# Mutations in a minibinder against a Vibrio DUF2057 domain-containing protein

The target was a DUF2057 domain-containing protein from Vibrio.

Target sequence: MLLWKKVLGSVSLMSLSMFGFSVQSHAATISSQSDVEILALDGVKVSKANFTNPDMLEVQAGRHQVVFRYYGDVRKGQRDVIYSTAPDVFTIDLKQDDSIKILAPRLNSYTQAEGYFRRGADWKVQDQHGDVKSVDYEALTGNGIMPFNDIERAVARHNAEQGNEFASAQQAAVTTPNIAAQKITPPKGDDTLIQTIQLLYNNASPAQKQKIKAWVAEQ

Starting binder sequence: QRRLSRRGRRRLMRRRMRALERTYKDLQIALAFIEAKQSKGLPITDDELEAILAQFSRYLEAARAVAQ

This is the structural model for those sequences.
Amino acid sequence: MLLWKKVLGSVSLMSLSMFGFSVQSHAATISSQSDVEILALDGVKVSKANFTNPDMLEVQAGRHQVVFRYYGDVRKGQRDVIYSTAPDVFTIDLKQDDSIKILAPRLNSYTQAEGYFRRGADWKVQDQHGDVKSVDYEALTGNGIMPFNDIERAVARHNAEQGNEFASAQQAAVTTPNIAAQKITPPKGDDTLIQTIQLLYNNASPAQKQKIKAWVAEQ
Amino acid sequence: QRRLSRRGRRRLMRRRMRALERTYKDLQIALAFIEAKQSKGLPITDDELEAILAQFSRYLEAARAVAQ
């Protein structure tokens, strides 16, 4: 019952904030429709750990880089399945009080989604006035094993390779070789796991083969 | 005290399905990465191996969370 009173009684935190606070004015917002997932903003992974509201990002006025993908349910026969895409990137200049929303294409079936994304998406944003505009975007350069699990590393590598203005803001100390993950065509069915393990094992050193065997035995 | 509504249970399962799909896409990327290394005759480093095996573990965890 008194949890809210205890929270209000934490006024002593005000003295600690006086020594290290950084005043930051949030002037604009970035959001998306439910079938679009925002993965990173200005090189920072979008998550509850990094943003107060990951569903409506509060940002300063200025130029921002947004990394996002399609991620939604579509019909395949009698079932709903998840359709997802590799990430795309755009840059947008936001003014004070701008509010933009990344729009999802209207896709009802797996086959429609495959056709639409094969031809190249027409990504659009809607502003606070309801005006809709297409955005210029590029595929996120993704290398191999970690491009989407470590989105911050993938974005940093992408920015360094492009030589864009975001490269200096996000130092990528990683020297991992780049492999163009954006050319990955999704394999069918459940064979992807087996194919990946087999290829990993065949390409592994003898010592690495032992590590893979140990890992398999623990699963 | 927290109670899960029908909408709350659906939202949880959607998040689990999204995690499964995300980790599956990452395995597809791992496959392309290994294929590229093999085609160039380049070895998989120990750090790369650890990252690949961590990806497999994440996929299996996501699959177990969805499949019961």

All structures and changes in binding were computational predictions, and none was measured experimentally.

## The two binder helices

The first trial combined Glu21Ile in the binder's first helix with Leu49Val in its second. Neither original residue had assignable contacts, because the starting design could not be placed reliably on the target. Predicted binding was essentially unchanged. The variant's placement was also uncertain, and the starting design remained the parent, the design on which further mutations were made.

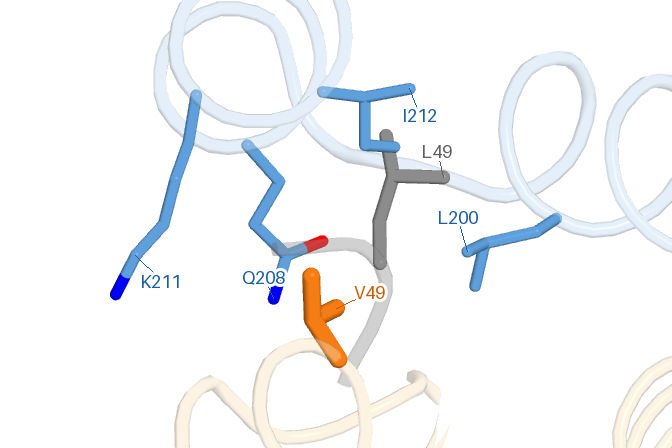
Binder mutation Leu49Val, with the old side chain in gray, the new one in orange, and target residues Leu200, Gln208, Lys211 and Ile212 in blue. Throughout, dashed lines are the polar contacts of just the one model drawn; the description keeps to bonds found in a majority of the models.

The second trial introduced Gln55Val in the second helix, again without any known partner for the old residue. The modelled interaction became much stronger, and this variant became the parent. The binder now adopted a defined position, although Val55 itself made no consistent contact with the target. Exchanging a flexible polar side chain for a small hydrophobic one may have helped indirectly, but the contacts did not explain the gain.

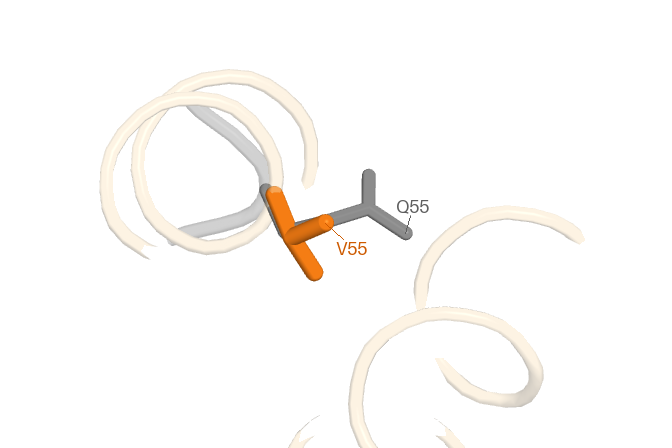
Binder mutation Gln55Val, with no target residue near enough to be drawn.

The third trial paired Leu27Asn with Arg64Ser. In the first helix, Leu27 lay against target residues Thr192, Leu193 and Thr196, while Arg64 in the second only grazed the target's Gln219. Predicted affinity fell sharply, and the pair was discarded. The binder moved, Asn27 kept only faint contact with target Leu193 and Thr196, and Ser64 had no regular partner. Binder Tyr59 also lost its hydrogen bonds to target Asp190. Putting a polar amide in place of a well-packed leucine was the likelier cause, although the mutations were not tested separately.

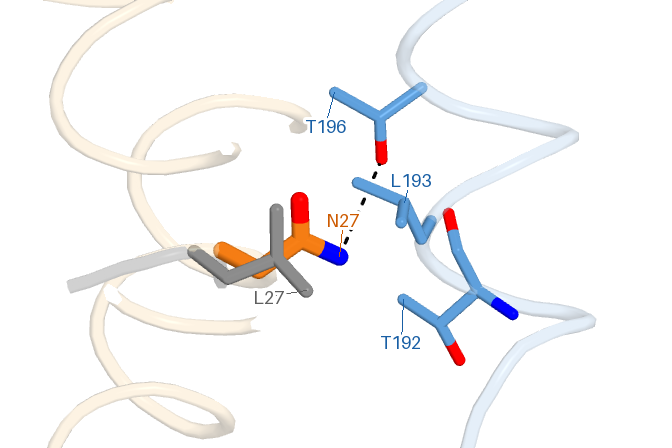
Binder mutation Leu27Asn beside target residues Thr192, Leu193 and Thr196.

## Around the target's C-terminal helices

In the fourth trial, Leu53Phe enlarged a second-helix residue that rested on the target's Trp215. The mutation was predicted to be tolerated, with no clear benefit, and the parent was kept. In a shifted complex, the phenylalanine reached target Lys211 and Ile212 as well as Trp215. Leucine apparently already supplied the hydrophobic contact that was useful here.

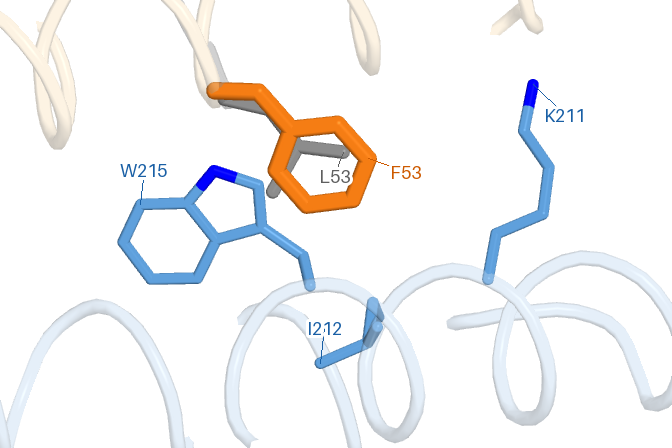
Binder mutation Leu53Phe with target residues Lys211, Ile212 and Trp215.

The fifth trial tested Lys40Gln at a first-helix position with no persistent target contact. Predicted affinity stayed about level, so the parent stood. The binder's placement changed, but the glutamine found no partner either, suggesting that the positive charge at this position mattered little.

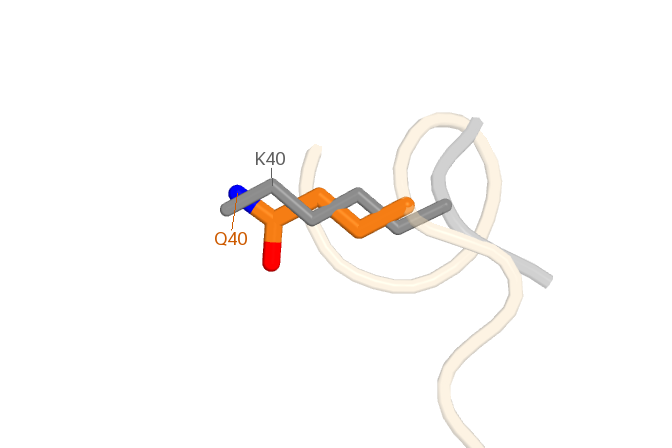
Binder mutation Lys40Gln, with no target residue within drawing range.

Nearby in the same helix, the sixth trial made Gln38Lys, replacing a residue that leaned on the target's Asn203. The modelled interaction was about as strong as before, and the mutation was not retained. Lysine kept the same contact, plausibly because both side chains offer a stretch of methylene groups. As the binder shifted, its Arg14, Arg18 and Ile29 met target Asp73, Ile82 and Met146, respectively, without evident benefit.

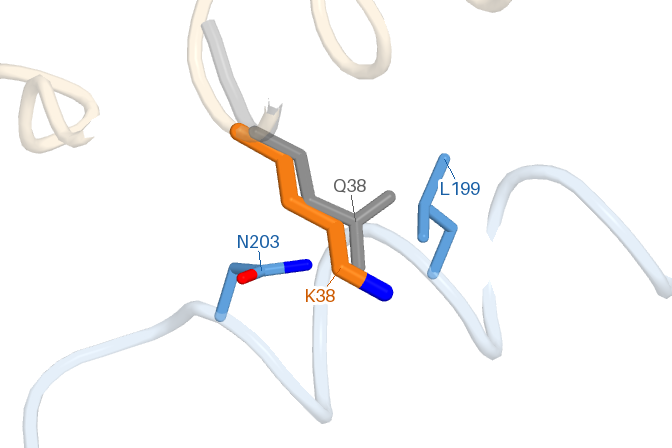
Binder mutation Gln38Lys near target residues Leu199 and Asn203.

The seventh trial returned to binder position 49 with Leu49Phe. The leucine now sat among target residues Leu200, Gln208, Lys211 and Ile212. This variant was predicted to bind about as well as the parent, which it did not replace. Phenylalanine touched the same residues, so the site seemed able to accommodate a larger hydrophobic group. An accompanying shift brought binder Leu31 against target Gln195 and broke the hydrogen bond from binder Tyr59 to the side chain of target Asp190.

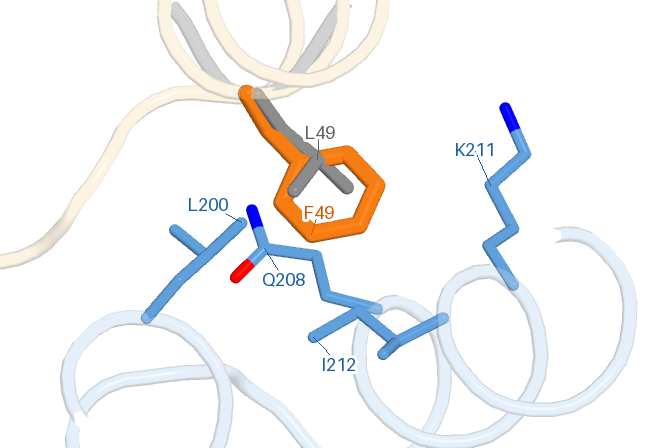
Binder mutation Leu49Phe among target residues Leu200, Gln208, Lys211 and Ile212.

The eighth trial examined Tyr59Val in the second helix. The tyrosine lay against target Gly189 and Leu193 and hydrogen-bonded to both the backbone and the side chain of target Asp190. Predicted binding was weaker, and the tyrosine was kept. Valine, which is short and has no hydroxyl, only brushed Leu193, and binder Tyr24 lost its hydrogen bond and packing with target Thr192. The repositioned binder gained salt bridges from its Arg15 and Arg22 to target Asp55 and Glu37, and a contact from its Ile29 to target Ile145. These apparently could not replace the anchoring provided by the tyrosines.

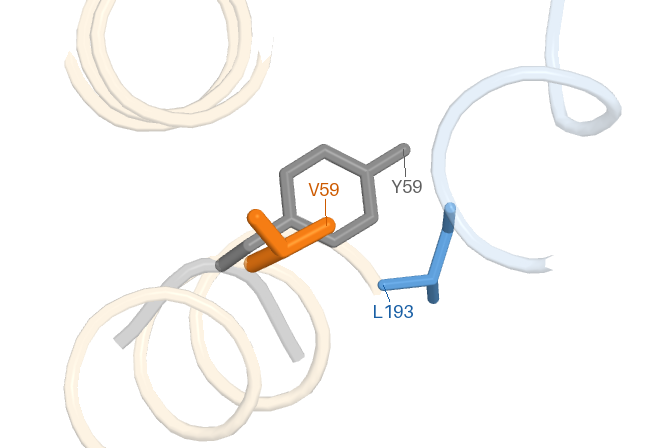
Binder mutation Tyr59Val next to target residue Leu193.

Ile52Met, in the ninth trial, altered a second-helix residue in contact with the target's Leu200. Predicted affinity hardly moved, and the parent was unchanged. Methionine still met Leu200 after the binder had shifted, suggesting that either a branched or a flexible hydrophobic chain could serve here.

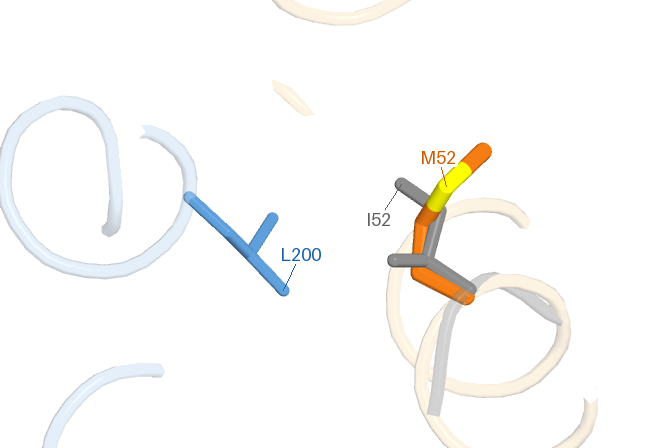
Binder mutation Ile52Met beside target residue Leu200.

The tenth trial introduced Ala32Val in the first helix, where the alanine had no stable target partner. The substitution was predicted to be neutral and was not carried forward. With the binder differently placed, valine reached the target's Ala181, but this small nonpolar contact presumably added too little to matter.

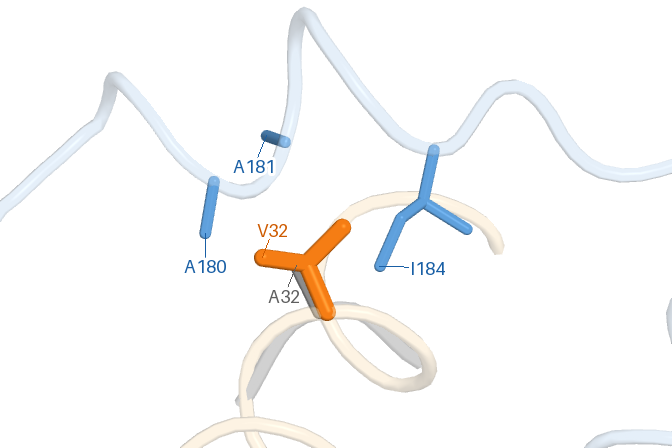
Binder mutation Ala32Val with target residues Ala180, Ala181 and Ile184.

## The second helix and its target neighbors

The eleventh trial made Arg58Asn in the second helix, replacing an arginine that did not consistently engage the target. Predicted affinity rose, and the variant became the parent. Asn58 formed hydrogen bonds with target Lys45 and the backbone of target Asn149. The binder also resettled, so that its Arg15 hydrogen-bonded to the backbone of target Ser34, while its Arg18 formed a salt bridge with target Asp73 and lay against Ile82. A short, neutral amide probably suited a site beside a lysine better than a long, positively charged side chain did.

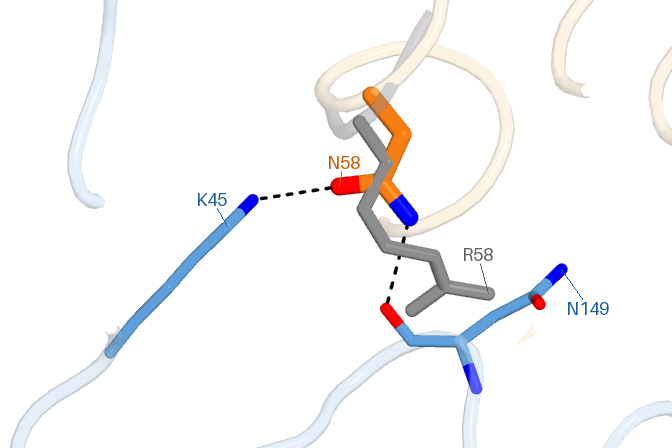
Binder mutation Arg58Asn with target residues Lys45 and Asn149.

The twelfth trial combined Leu49Val and Leu60Ile, both in the second helix. Leu49 contacted target Leu200, Gln208, Lys211 and Ile212, and Leu60 contacted target Leu193, Trp215 and Gln219. Together the mutations were predicted to be advantageous, and both passed into the parent. Of those target partners, Val49 retained only Gln208, and Ile60 kept Leu193 and Trp215. Binder Glu50 gained a salt bridge with target Lys211, though it also approached the like-charged target Asp150. The smaller valine may have made room for that bridge, but the gain could not be assigned to either mutation alone.

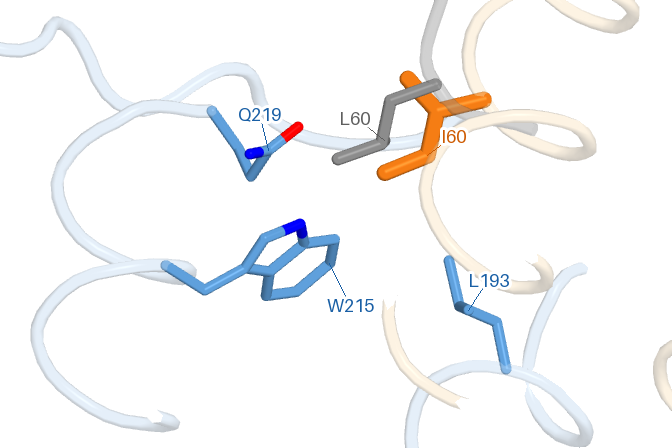
Binder mutation Leu60Ile with target residues Leu193, Trp215 and Gln219.

## Polar contacts and the hydrophobic face

The thirteenth trial joined Arg15Asp in the first helix with Asp46Tyr in the second. Arg15 had hydrogen-bonded to the backbone of target Ser34, and Asp46 to target Gln208. The modelled interaction became far weaker, and neither mutation was kept. The binder could no longer be positioned with confidence. Aspartate cannot donate hydrogen bonds as arginine does and might have been repelled by target Asp35 and Asp73, while tyrosine might have been too bulky for the Gln208 contact. Either mutation, or both, could have been responsible.

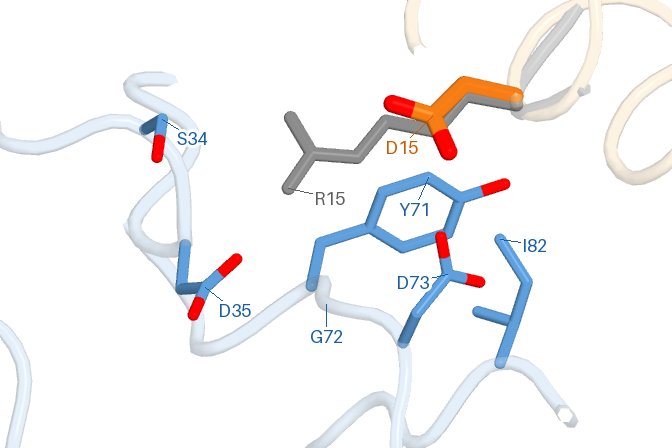
Binder mutation Arg15Asp with target residues including Ser34, Asp35, Tyr71, Asp73 and Ile82.

In the fourteenth trial, Ile34Phe changed a first-helix residue nestled against target Leu199 and Leu200. The variant was predicted to bind much worse and was set aside. Phenylalanine touched both leucines and also target Thr196, but the binder was displaced. Its Arg15 lost the bond to target Ser34, its Arg16 moved away from the like-charged target Lys48, and its Ile44 took over from Gln38 against target Asn203. The ring was probably too large to fit without disturbing the rest of the interface.

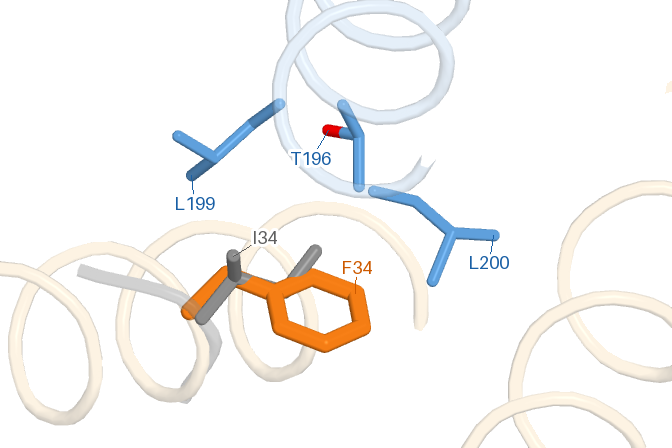
Binder mutation Ile34Phe against target residues Thr196, Leu199 and Leu200.

The fifteenth trial tested Tyr59Lys. In this parent, the tyrosine hydrogen-bonded to target Asp190 and rested on target Leu193. Predicted affinity dropped steeply, leaving the parent in place. Lysine still touched Leu193 but did not pair with Asp190, despite their opposite charges. Binder Ala54 lost contact with target Asn149 and, as with Tyr59Val, binder Tyr24 lost its hold on target Thr192. Both substitutions suggested that the rigid ring and its hydroxyl helped to seat this whole region.

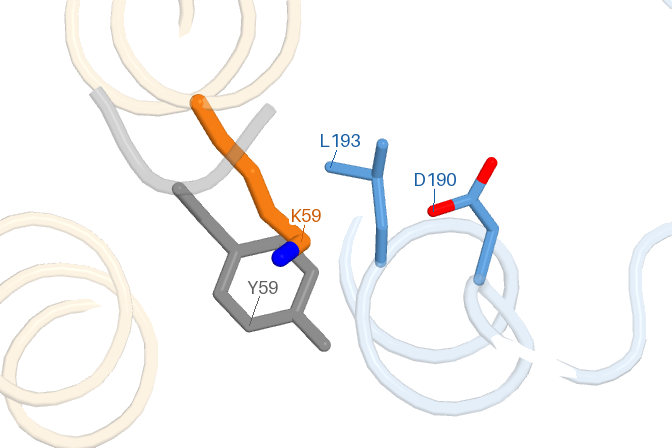
Binder mutation Tyr59Lys with target residues Asp190 and Leu193.

The sixteenth trial made Leu27Pro, at the first-helix position that lay against target Thr192, Leu193 and Thr196. The mutation was predicted to be severely damaging and was rejected. No dependable arrangement of the complex emerged. Proline lacks both leucine's reach and the backbone amide hydrogen needed within a helix, so it may have distorted the helix as well as removing the packing.

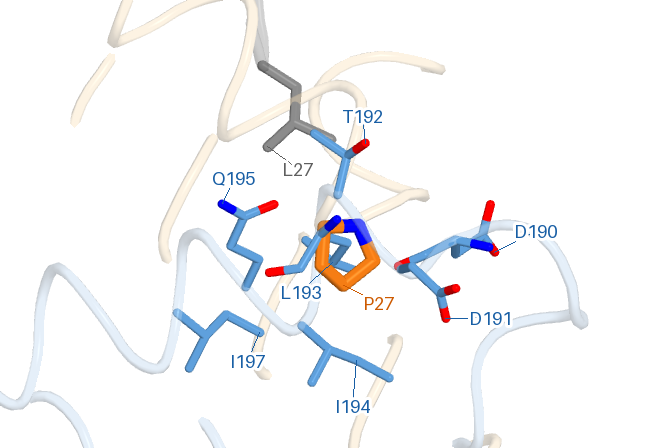
Binder mutation Leu27Pro with target residues including Asp190, Thr192, Leu193 and Gln195.

The seventeenth trial paired Ile34Asn with Ile44Gln. Ile34 contacted target Leu199 and Leu200. Ile44, in the loop between the binder's helices, also touched Leu200 and hydrogen-bonded through its backbone to target Gln208. Predicted binding was much weaker, and both isoleucines were retained. The variant had no reliable placement, plausibly because polar amides were poor partners for the target's leucines, but the share of each mutation remained unknown.

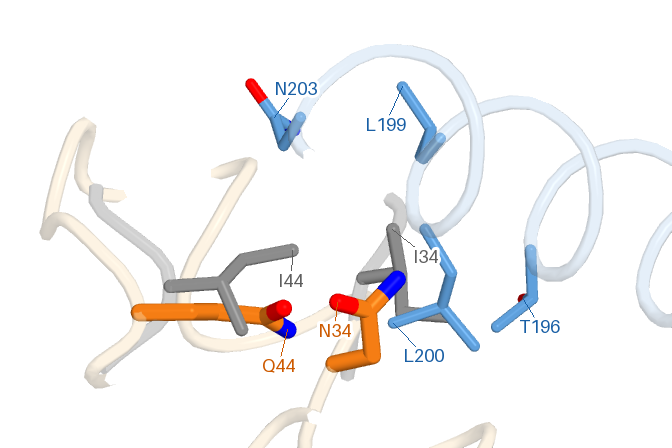
Binder mutations Ile34Asn and Ile44Gln with target residues Thr196, Leu199, Leu200 and Asn203.

The eighteenth trial introduced Phe56Trp in the second helix, where the phenylalanine was surrounded by target Leu193, Thr196, Ile197, Leu200 and Trp215. The modelled interaction weakened greatly, and the parent was kept. The binder's position became too uncertain for contacts to be assigned. Since the side chain remained aromatic, the likeliest explanation was that the larger indole did not fit the pocket.

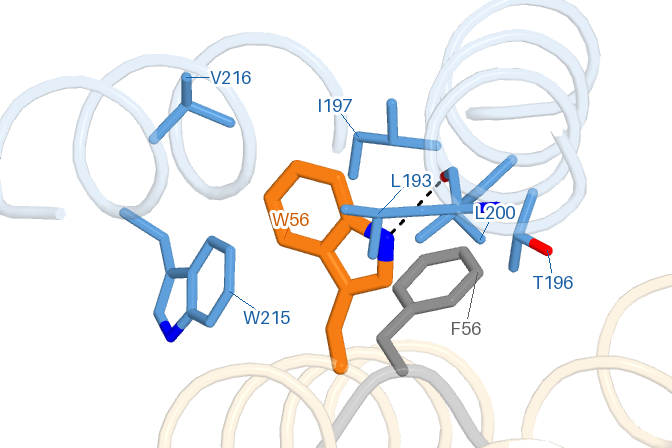
Binder mutation Phe56Trp among target residues Leu193, Thr196, Ile197, Leu200, Trp215 and Val216.

## The interface as a whole

The best design was the variant from the twelfth trial, carrying Leu49Val, Gln55Val, Arg58Asn and Leu60Ile. It was predicted to bind far better than the starting design, with a confidently modelled interface.

Final binder sequence: QRRLSRRGRRRLMRRRMRALERTYKDLQIALAFIEAKQSKGLPITDDEVEAILAVFSNYIEAARAVAQ

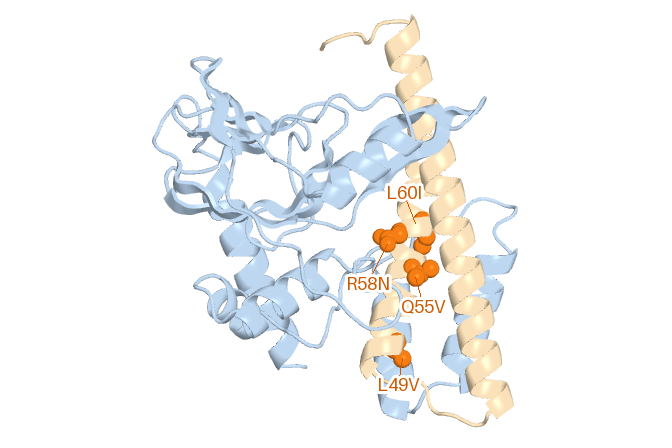
The whole final complex, with the target in pale blue, the binder in pale orange, and the side chains that differ from the start as orange spheres.

The predictions favored a closely fitted hydrophobic face against the target's helical surface around Leu193, Thr196, Leu199, Leu200 and Trp215. On the binder, this meant leucine at position 27, a branched aliphatic isoleucine at 34 and phenylalanine at 56, together with a tyrosine at 59 that could both cover target Leu193 and hydrogen-bond to target Asp190. Binder Ile44 also belonged to this face, although it was never changed alone. Binder positions 49, 52, 53 and 60 accepted other hydrophobic side chains, and the substitutions tried at 32, 38 and 40 made little difference.

Beside this face, the predictions favored valine at binder position 55, which touched target Met146 in the final complex, and a short neutral amide at 58, near target Asn149. Binder Val49 and Ile60 were favored as a pair, as was keeping the hydrogen-bonding Arg15 and Asp46. Salt bridges from binder Arg14 and Arg18 to target Asp73, and from binder Asp47 to target Arg153 and Arg157, appeared in the model but were not tested by mutation.

The predictions argued against larger rings at binder positions 34 and 56, proline at 27, loss of the tyrosine at 59 and, less certainly, polar amides in the hydrophobic face. Touching more target residues did not in itself raise predicted affinity.